# Mutations in a minibinder against a Capnocytophaga NadR/Ttd14 AAA domain-containing protein

Target sequence: MEKTLAQRESDLKRIVFIGPECTGKTTLSRILAERYQTVWVEEYMRTYLQHKWDTQHLTCTPDDLLPIARGQIALENKRIEQANKVLFCDTCLLELMIYSYLYYGYCDPLIEHAALAHHYDAIFLTYIDVPWQADDLRDKPYERESVFTFFQKQLDDRV

Starting binder, 76 residues: EEEEEEEEFEFDGLDVFFEKDPDGGDVRIFRVRRFDDEDGPHLYPLISSEDPEALLRVLDRFIEALLRRDEERRRQ

In silico complex, binder last:
Amino acid sequence: MEKTLAQRESDLKRIVFIGPECTGKTTLSRILAERYQTVWVEEYMRTYLQHKWDTQHLTCTPDDLLPIARGQIALENKRIEQANKVLFCDTCLLELMIYSYLYYGYCDPLIEHAALAHHYDAIFLTYIDVPWQADDLRDKPYERESVFTFFQKQLDDRV
Amino acid sequence: EEEEEEEEFEFDGLDVFFEKDPDGGDVRIFRVRRFDDEDGPHLYPLISSEDPEALLRVLDRFIEALLRRDEERRRQ
């Protein structure tokens, strides 16, 4: 596994939310972090792609995914040092791997290897009941149920 | 902390099932499964957000149980 994609070792609990866009992952992560007096990990892909759009008016390409993966893990590794007993994560590399397969039909082996090797004490797959809100970064919002089914299948295949 | 409900949640190996009767309709099933083999322990719960308050209550019970188990392990 590439060193920049490795989780920092910790005895703390890691709880992650994955699922289609706008399924409440961010809200759950933030509310739970406040409730348990700890910190949470923001979705780095959102920050990265928003900056790319603001500066270049370009959307996501496959070449963006490895930098996004590295940034996401760097952020998680920073937050785990600040956490108190538990860290709540808004996404992980497993979601990025699923995104890559869904939208591009393949995934960088470095990302896939790391995603499958990472440890979380709980992975929650969220389902949407909140109306989708368009933003500049989203490609296919109307496919939320198909994306959810794809997430579920990928998770079940790892059993 | 008062722990009297030993049989609603099993926390050895983190196998926690909280299922909602389909007739009830407010909180969807999630399952948490731990693998004790060399493939590693991965947890793949399925959750619903049709009722946000019910979802948070389920998550709170799970997280509190997880943290309590960890505290008990540390005291040994």
């Amino acid at each position: 596994m590439e060193k920049t994609l490795a989780q920092r070792e910790s005895d703390l609990k890691r709880i992650v939310f994955i699922g289609p866009e706008c399924t409440g992952k961010t809200t759950l992560s933030r509310i739970l972090a406040e409730r348990y007096q700890t910190v949470w990990v923001e979705e780095y892909m959102r920050t990265y792609l928003q900056h790319k759009w603001d500066t270049q008016h370009l959307t996501c390409t496959p070449d963006d995914l490895l930098p996004i993966a590295r940034g996401q893990i760097a952020l998680e590794n920073k937050r785990i040092e600040q956490a108190n007993k538990v860290l709540f994560c808004d996404t992980c590399l497993l979601e990025l791997m699923i995104y890559s397969y869904l939208y591009y039909g393949y995934c960088d082996p470095l990302i896939e290897h790391a995603a499958l090797a990472h440890h979380y004490d709980a992975i929650f797959l969220t389902y949407i009941d909140v109306p989708w809100q368009a933003d500049d970064l989203r490609d296919k919002p109307y496919e939320r149920e198909s994306v959810f089914t794809f997430f579920q299948k990928q998770l079940d295949d790892r059993v | 902390e008062e722990e009297e409900e030993e049989e609603e949640f099993e926390f050895d190996g983190l196998d926690v099932f909280f299922e909602k009767d389909p007739d009830g309709g407010d909180v969807r099933i999630f399952r948490v499964r731990r693998f004790d083999d060399e493939d590693g322990p991965h947890l793949y719960p399925l959750i619903s957000s049709e009722d946000p308050e019910a979802l948070l209550r389920v998550l709170d019970r799970f997280i509190e149980a997880l943290l309590r188990r960890d505290e008990e392990r540390r005291r040994q």

The site on this NadR/Ttd14 protein combines hydrophobic strand residues (Ile15, Phe88, Phe124) with a helix bearing Leu28, Leu32, Arg35 and Tyr36. The binder's second helix lies across both, with salt bridges to target Lys13, Arg35 and Lys85. All structures and binding outcomes here come from computation, not measurement.

## Step 1: Phe30 to Lys, His42 to Arg, Ile63 to Val

Binder Phe30 touches target Phe124, His42 has no stable contact, and helical Ile63 meets target Ile15, Leu32, Tyr36 and Phe88. Predicted binding strength is higher than for the starting design, and this variant becomes the current lead. Lys30 leaves the interface, Val63 keeps target Tyr36 and Phe88, and Arg42 forms a backbone hydrogen bond with target Ile123. This strand pairing may help, but no mutation is isolated.

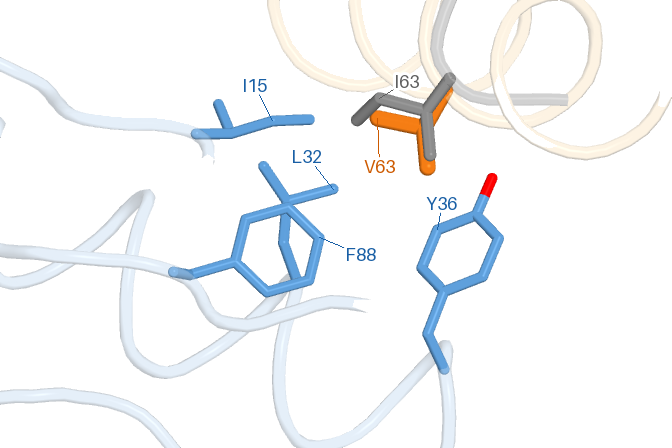
Ile63 to Val beside target Ile15, Leu32, Tyr36 and Phe88, with the old side chain gray, the new one orange and the target blue. Each close-up shows one of several predicted models, with close polar atoms joined by dashes; a bond that most other predictions lack is treated as absent in the text.

## Step 2: Arg34 to Ile, Leu55 to Ile, Leu59 to Thr

Binder Arg34 has no lasting contact. In the second helix, Leu55 touches target Leu28, and Leu59 meets target Phe17, Leu28, Leu32 and Phe124. Against the current lead, the variant is a much weaker predicted binder. The pose shifts and Thr59 loses target Leu28. A small polar residue probably suits this hydrophobic patch poorly.

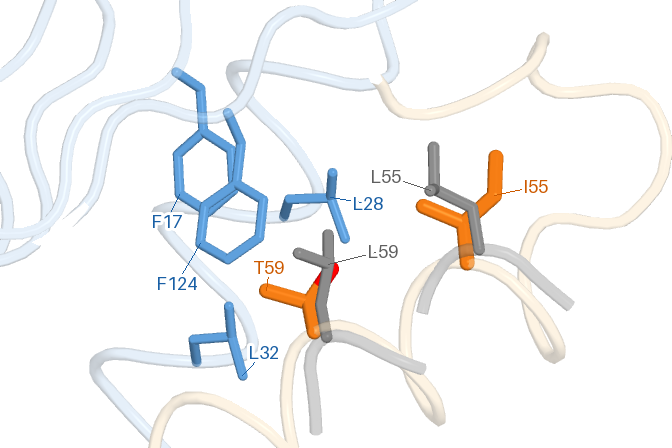
Leu59 to Thr and Leu55 to Ile, with target Phe17, Leu28, Leu32 and Phe124.

## Step 3: Arg42 to Gln, Val63 to Ala

Binder Arg42 pairs with the backbone of target Ile123, and Val63 rests against target Tyr36 and Phe88. After these mutations, computed affinity is far lower. Gln42 only grazes target Ile123, and Ala63 loses target Phe88, perhaps leaving a cavity.

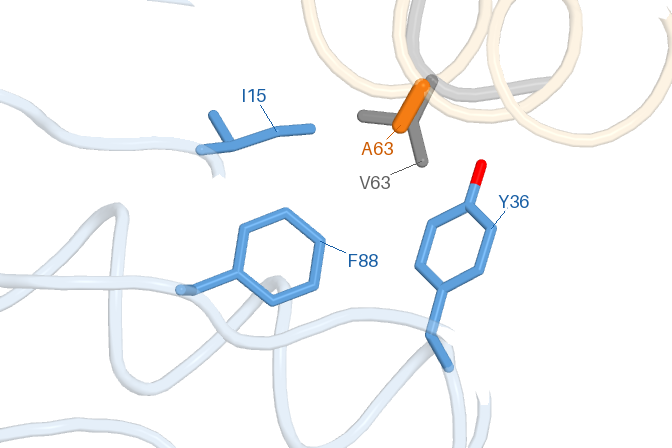
Val63 to Ala, with target Ile15, Tyr36 and Phe88.

## Step 4: Asp36 to Asn, Pro45 to Ser

Binder Asp36 sits in a loop without stable contacts, and Pro45, in the second strand, brushes target Leu125 and Gln152. Per the model, the pair probably leaves recognition about the same, and the lead is retained. Serine supplies the backbone NH that proline lacks and, in a shifted pose, pairs with target Ile123 and Leu125. Binder Arg42 loses its own pairing, which may offset this.

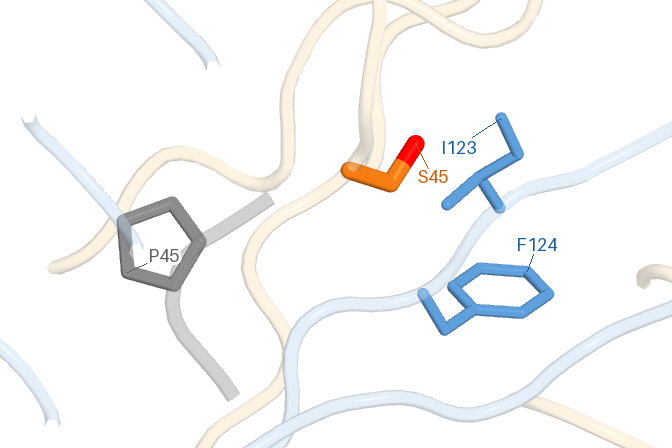
Pro45 to Ser near target Ile123 and Phe124, with the old binder laid onto the new pose.

## Step 5: Leu56 to Met, Asp60 to Pro, Leu66 to Ile

In the binder helix, Leu56 touches target Leu28, Ile31 and Leu32, Asp60 bonds to target Arg35 and Tyr36, and Leu66 meets target Lys13 and Ile15. With these mutations, the modelled binder becomes weaker. Met56 loses target Leu28, while Ile66 keeps its partners. Pro60 gives up the salt bridge and may strain the helix.

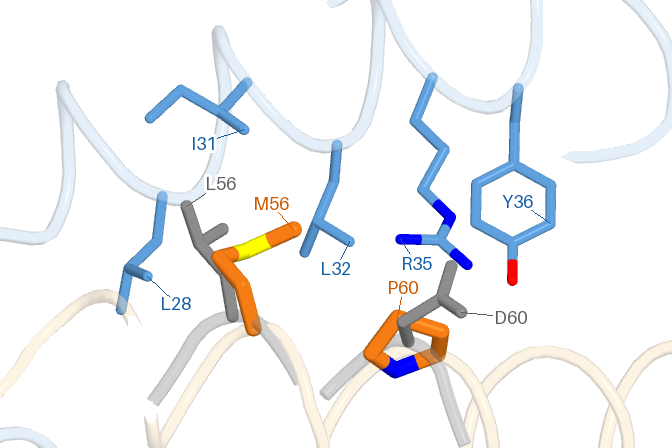
Leu56 to Met and Asp60 to Pro, with target Leu28, Ile31, Leu32, Arg35 and Tyr36.

## Step 6: Pro45 to Leu, Leu46 to Glu, Ile47 to Leu

Along the binder's second strand, Pro45 brushes target Leu125, Leu46 pairs with the backbone of target Leu125 and Tyr127, and Ile47 touches Tyr127. Swapping in all three is expected to give a stronger binder, which becomes the current lead.

The strand changes register. Leu45 pairs with target Ile123 and Leu125 and touches Phe124, Leu47 pairs with target Leu125 and Tyr127, and Glu46 hydrogen-bonds to target Gln152. Binder Arg31 gains a salt bridge to target Asp156. Since Ser45 makes the same backbone bonds without a net gain, the benefit probably involves the wider rearrangement.

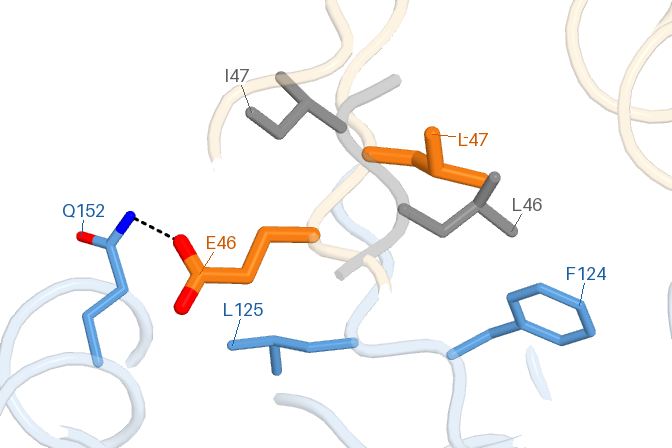
Leu46 to Glu and Ile47 to Leu near target Phe124, Leu125 and Gln152, with the old binder laid onto the new pose.

## Step 7: Arg31 to Ala, Leu47 to Phe

Binder Arg31, in the first strand, bonds to target Gln152 and Asp156, and Leu47 pairs with the target strand. Predicted binding strength falls far below the current lead's. Phe47 keeps the pairing and touches target Phe124, but Ala31 loses contact. The missing salt bridge or the ring's bulk could be responsible.

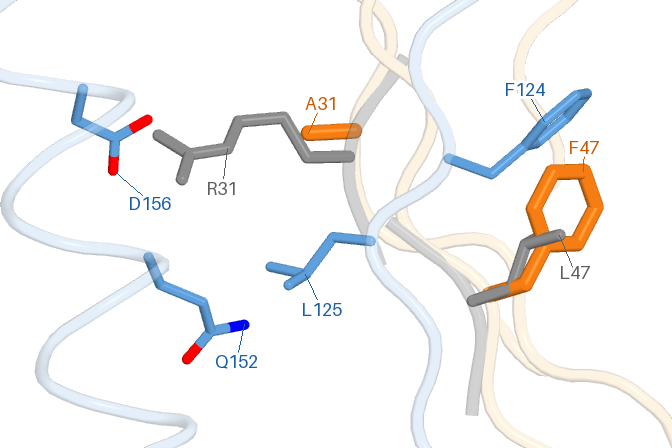
Leu47 to Phe and Arg31 to Ala, with target Phe124, Leu125, Gln152 and Asp156.

## Step 8: Phe35 to Met, Leu47 to Thr, Leu67 to Phe

Binder Phe35 touches target Val159, Leu47 pairs with the target strand, and helical Leu67 meets target Lys13, Tyr36 and Val86. The variant is a weaker predicted binder than the current lead. All these contacts persist and Phe67 adds target Lys85, so the local contacts do not explain the decline.

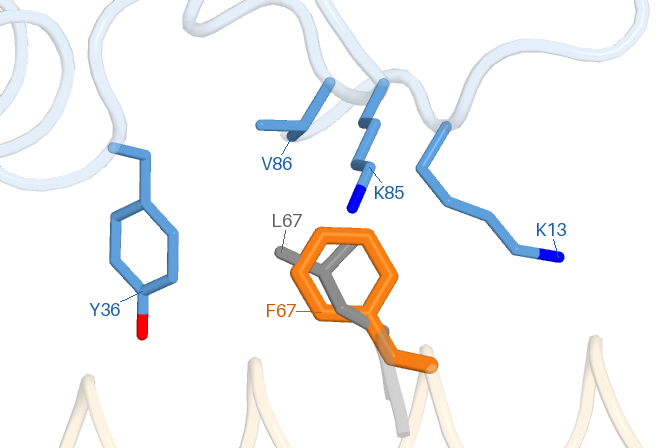
Leu67 to Phe, with target Lys13, Tyr36, Lys85 and Val86.

## Step 9: Ser49 to Ile, Glu64 to Phe

Binder Ser49 pairs with the backbone of target Tyr127 and Asp129, and Glu64 grazes target Tyr36. After these mutations, modelled affinity is much lower. Phe64 remains marginal and Ile49 loses the pairing, suggesting that this end of the strand has little room.

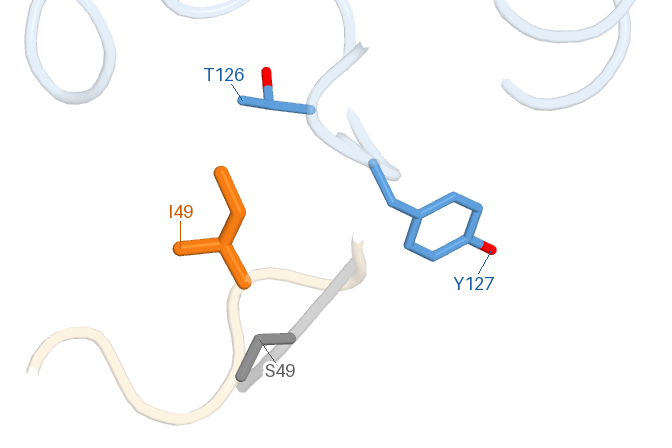
Ser49 to Ile, with target Thr126 and Tyr127.

## Step 10: Glu46 to Asp, Leu47 to Val

Binder Glu46 touches target Leu125 and bonds to Gln152, beside the backbone-paired Leu47. Per the model, shortening both probably impairs recognition. They keep their partners, but binder Arg33 loses a hydrogen bond to target Asp156 and binder Tyr44 loses target Val159, hinting at looser seating.

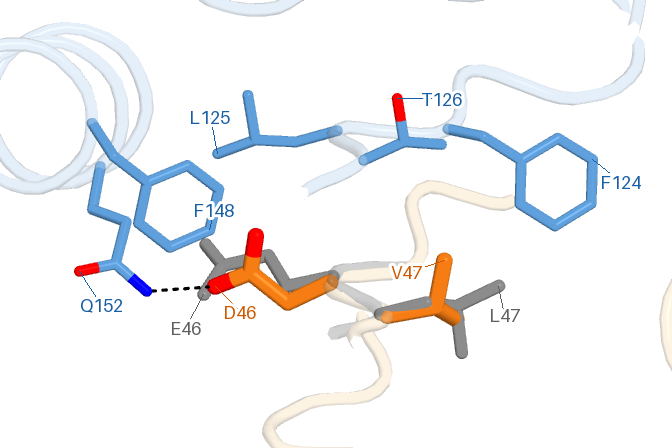
Leu47 to Val and Glu46 to Asp, with target Phe124, Leu125, Thr126, Phe148 and Gln152.

## Step 11: Arg33 to Leu, Tyr44 to Arg, Pro52 to Leu

Binder Arg33 bonds to target Asp156 and Val159, Tyr44 covers target Ile123, Leu125, Leu155 and Val159, and Pro52 touches target Ile128 and Trp132. Once these change, the binder is predicted to be weaker. Leu33 loses contact, and Leu52 moves to target Thr27 and Leu28. Arg44 forms a salt bridge with target Asp156, which may not repay the lost hydrophobic cover.

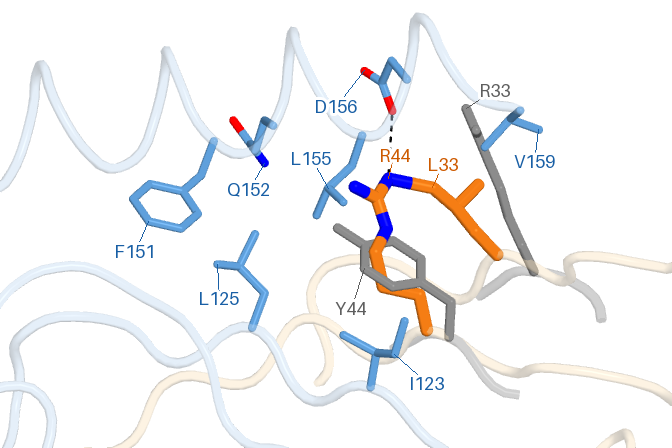
Tyr44 to Arg and Arg33 to Leu, with target Ile123, Leu125, Leu155, Asp156 and Val159.

## Step 12: Ser48 to Trp, Ser49 to Val, Val63 to Trp

Binder Ser48 touches target Tyr127, Ser49 pairs with the target strand, and Val63 sits among target Ile15, Tyr36 and Phe88. Swapping in these larger residues is expected to leave a far weaker binder. No reliable pose emerges, so crowding is only a plausible explanation.

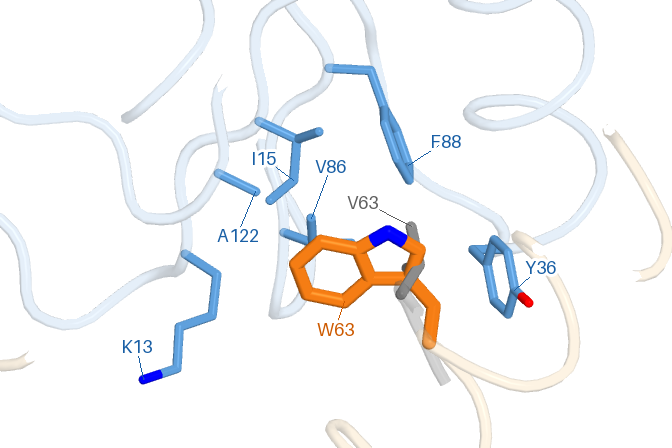
Val63 to Trp, with target Ile15, Tyr36, Val86 and Phe88.

## Step 13: Glu46 to Asn, Leu47 to Trp, Leu67 to Glu

Binder Glu46 bonds to target Gln152, Leu47 pairs with the target strand, and Leu67 meets target Lys13, Tyr36 and Val86. Predicted binding strength is far below the current lead's. The binder cannot be placed with confidence. Trp47 may be too large, or Glu67 too polar for its neighbors.

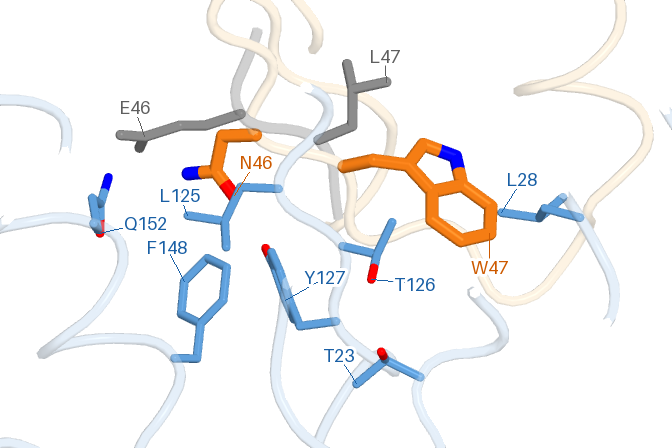
Leu47 to Trp and Glu46 to Asn, with target Leu28, Leu125, Tyr127 and Gln152.

## Step 14: Ser49 to Ile, Val63 to Trp

Binder Ser49 pairs with target Tyr127 and Asp129, and Val63 touches target Ile15, Tyr36 and Phe88. The variant is a much weaker computed binder than the current lead, and its pose is uncertain. Ile49 still allows a pose in step 9, which points to Trp63 overfilling its pocket.

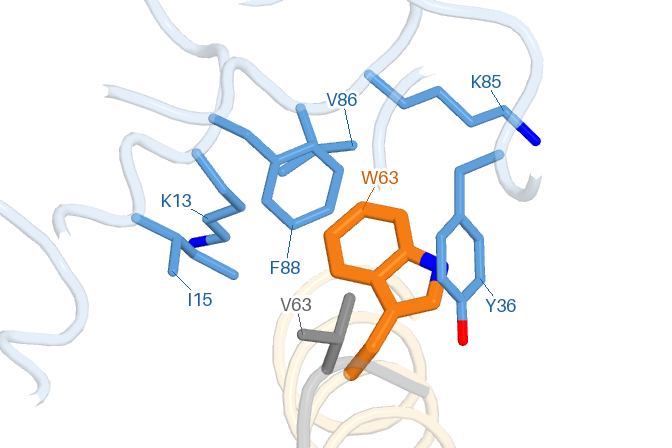
Val63 to Trp, with target Lys13, Ile15, Tyr36 and Phe88.

## Step 15: Arg33 to Leu, Phe35 to Arg, Leu45 to Asp

Binder Arg33 bonds to target Asp156, Phe35 touches target Val159, and Leu45 lies against target Phe124. After these mutations, predicted affinity is lower. Leu33 again loses contact, and Arg35 of the binder only brushes target Asp157. Asp45 keeps the backbone pairing but sets a charge against target Phe124, probably at a cost.

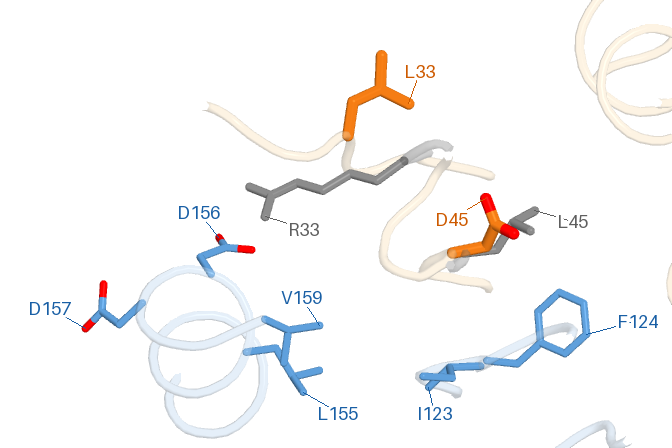
Leu45 to Asp and Arg33 to Leu, with target Ile123, Phe124, Asp156 and Val159.

## Step 16: Ser49 to Arg, Glu50 to Lys, Glu64 to Gln

Binder Ser49 pairs with the target strand, loop residue Glu50 lies near the like charge of target Asp129, and Glu64 grazes target Tyr36. Per the model, the set probably impairs recognition. Gln64 rests against target Tyr36, but Lys50 gains no salt bridge. Arg49 loses the pairing, as Ile49 does, which may outweigh any relief of repulsion.

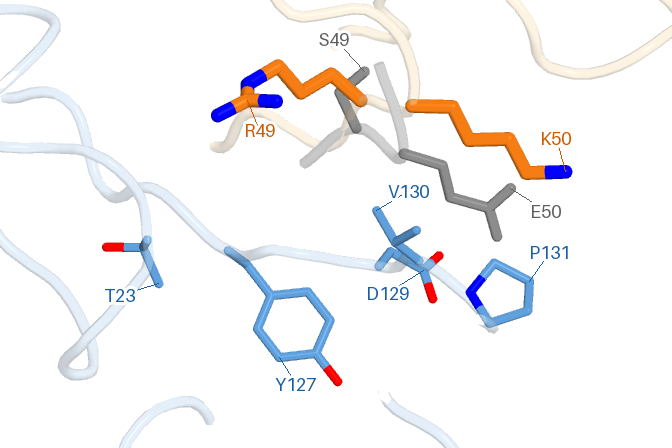
Ser49 to Arg and Glu50 to Lys, with target Thr23, Tyr127, Asp129 and Val130.

## Step 17: Glu46 to Lys, Ser48 to Ala

Binder Glu46 bonds to target Gln152, and Ser48 touches target Tyr127. With both replaced, the modelled binder becomes weaker. Ala48 makes only slight contact. Lys46 forms a salt bridge with target Asp156 while binder Arg31 and Arg33 lose bonds to it, suggesting competition among the positive charges.

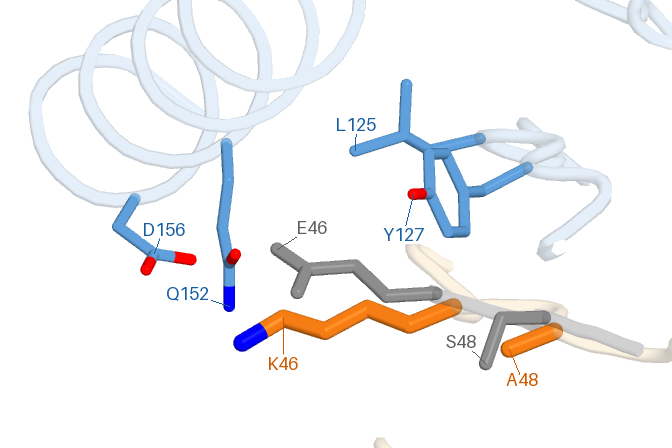
Glu46 to Lys and Ser48 to Ala, with target Leu125, Tyr127, Gln152 and Asp156.

## Step 18: Arg34 to Ile, Leu43 to Phe

Binder Arg34 has no stable contact, while Leu43 pairs with the backbone of target Asp121 and Ile123 and touches Ala122. Swapping in this pair is expected to give a stronger binder, which becomes the current lead. Phe43 keeps the same partners and Ile34 stays off the target. Binder Leu47, Phe62 and Leu67 gain target Phe124, Ala122 and Lys85, respectively. Both new residues favor strands and may steady the sheet, though the contacts do not settle the cause.

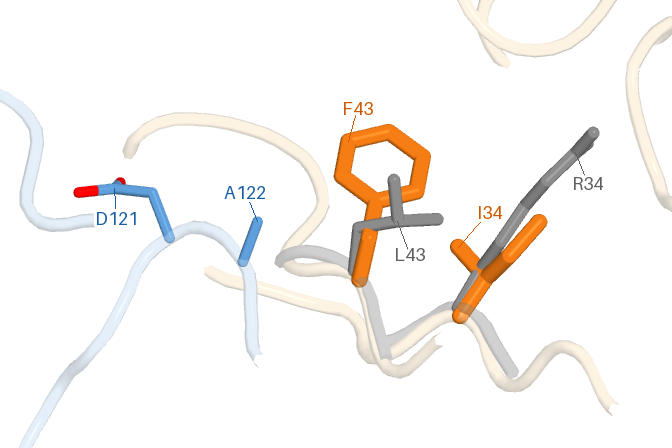
Leu43 to Phe and Arg34 to Ile, with target Asp121 and Ala122.

## Final design

The best design carries the mutations of steps 1, 6 and 18. It has a confidently modelled interface and is predicted to bind far better than the start.

Final sequence: EEEEEEEEFEFDGLDVFFEKDPDGGDVRIKRVRIFDDEDGPRFYLELSSEDPEALLRVLDRFVEALLRRDEERRRQ

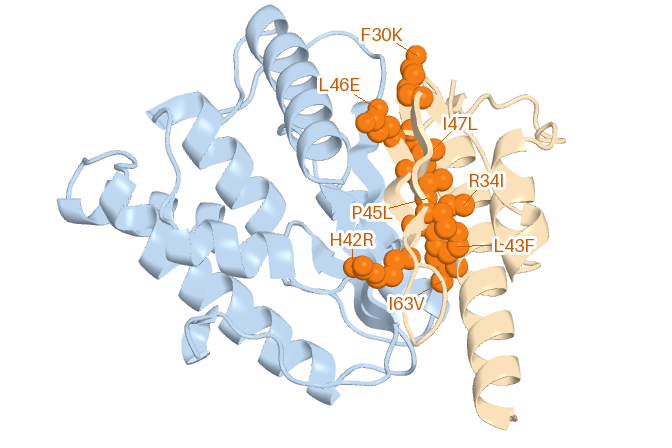
The final complex, with the target pale blue, the binder pale orange and side chains that differ from the start as orange spheres.

## What this target wants from a binder

The predictions favor a strand that pairs with target Asp121 to Asp129 through binder positions 43, 45, 47 and 49. Its preferred side chains are hydrophobic at 43, leucine at 45 and 47 by target Phe124, and small at 48 and 49. Binder Tyr44 covers target Ile123, Leu125 and Leu155, Glu46 bonds to target Gln152, and Arg31 and Arg33 engage target Asp156.

On the binder helix, they favor leucines at 56, 59, 66 and 67 and a medium aliphatic residue such as valine at 63. Acidic residues at 60 and 70 complement target Arg35 and Lys13.

Features to avoid are alanine or tryptophan at 63, aromatics at 47, larger residues at 49, proline at 60, polar residues at 59 and loss of the arginines facing target Asp156. Because every step changes several residues, these preferences remain inferences.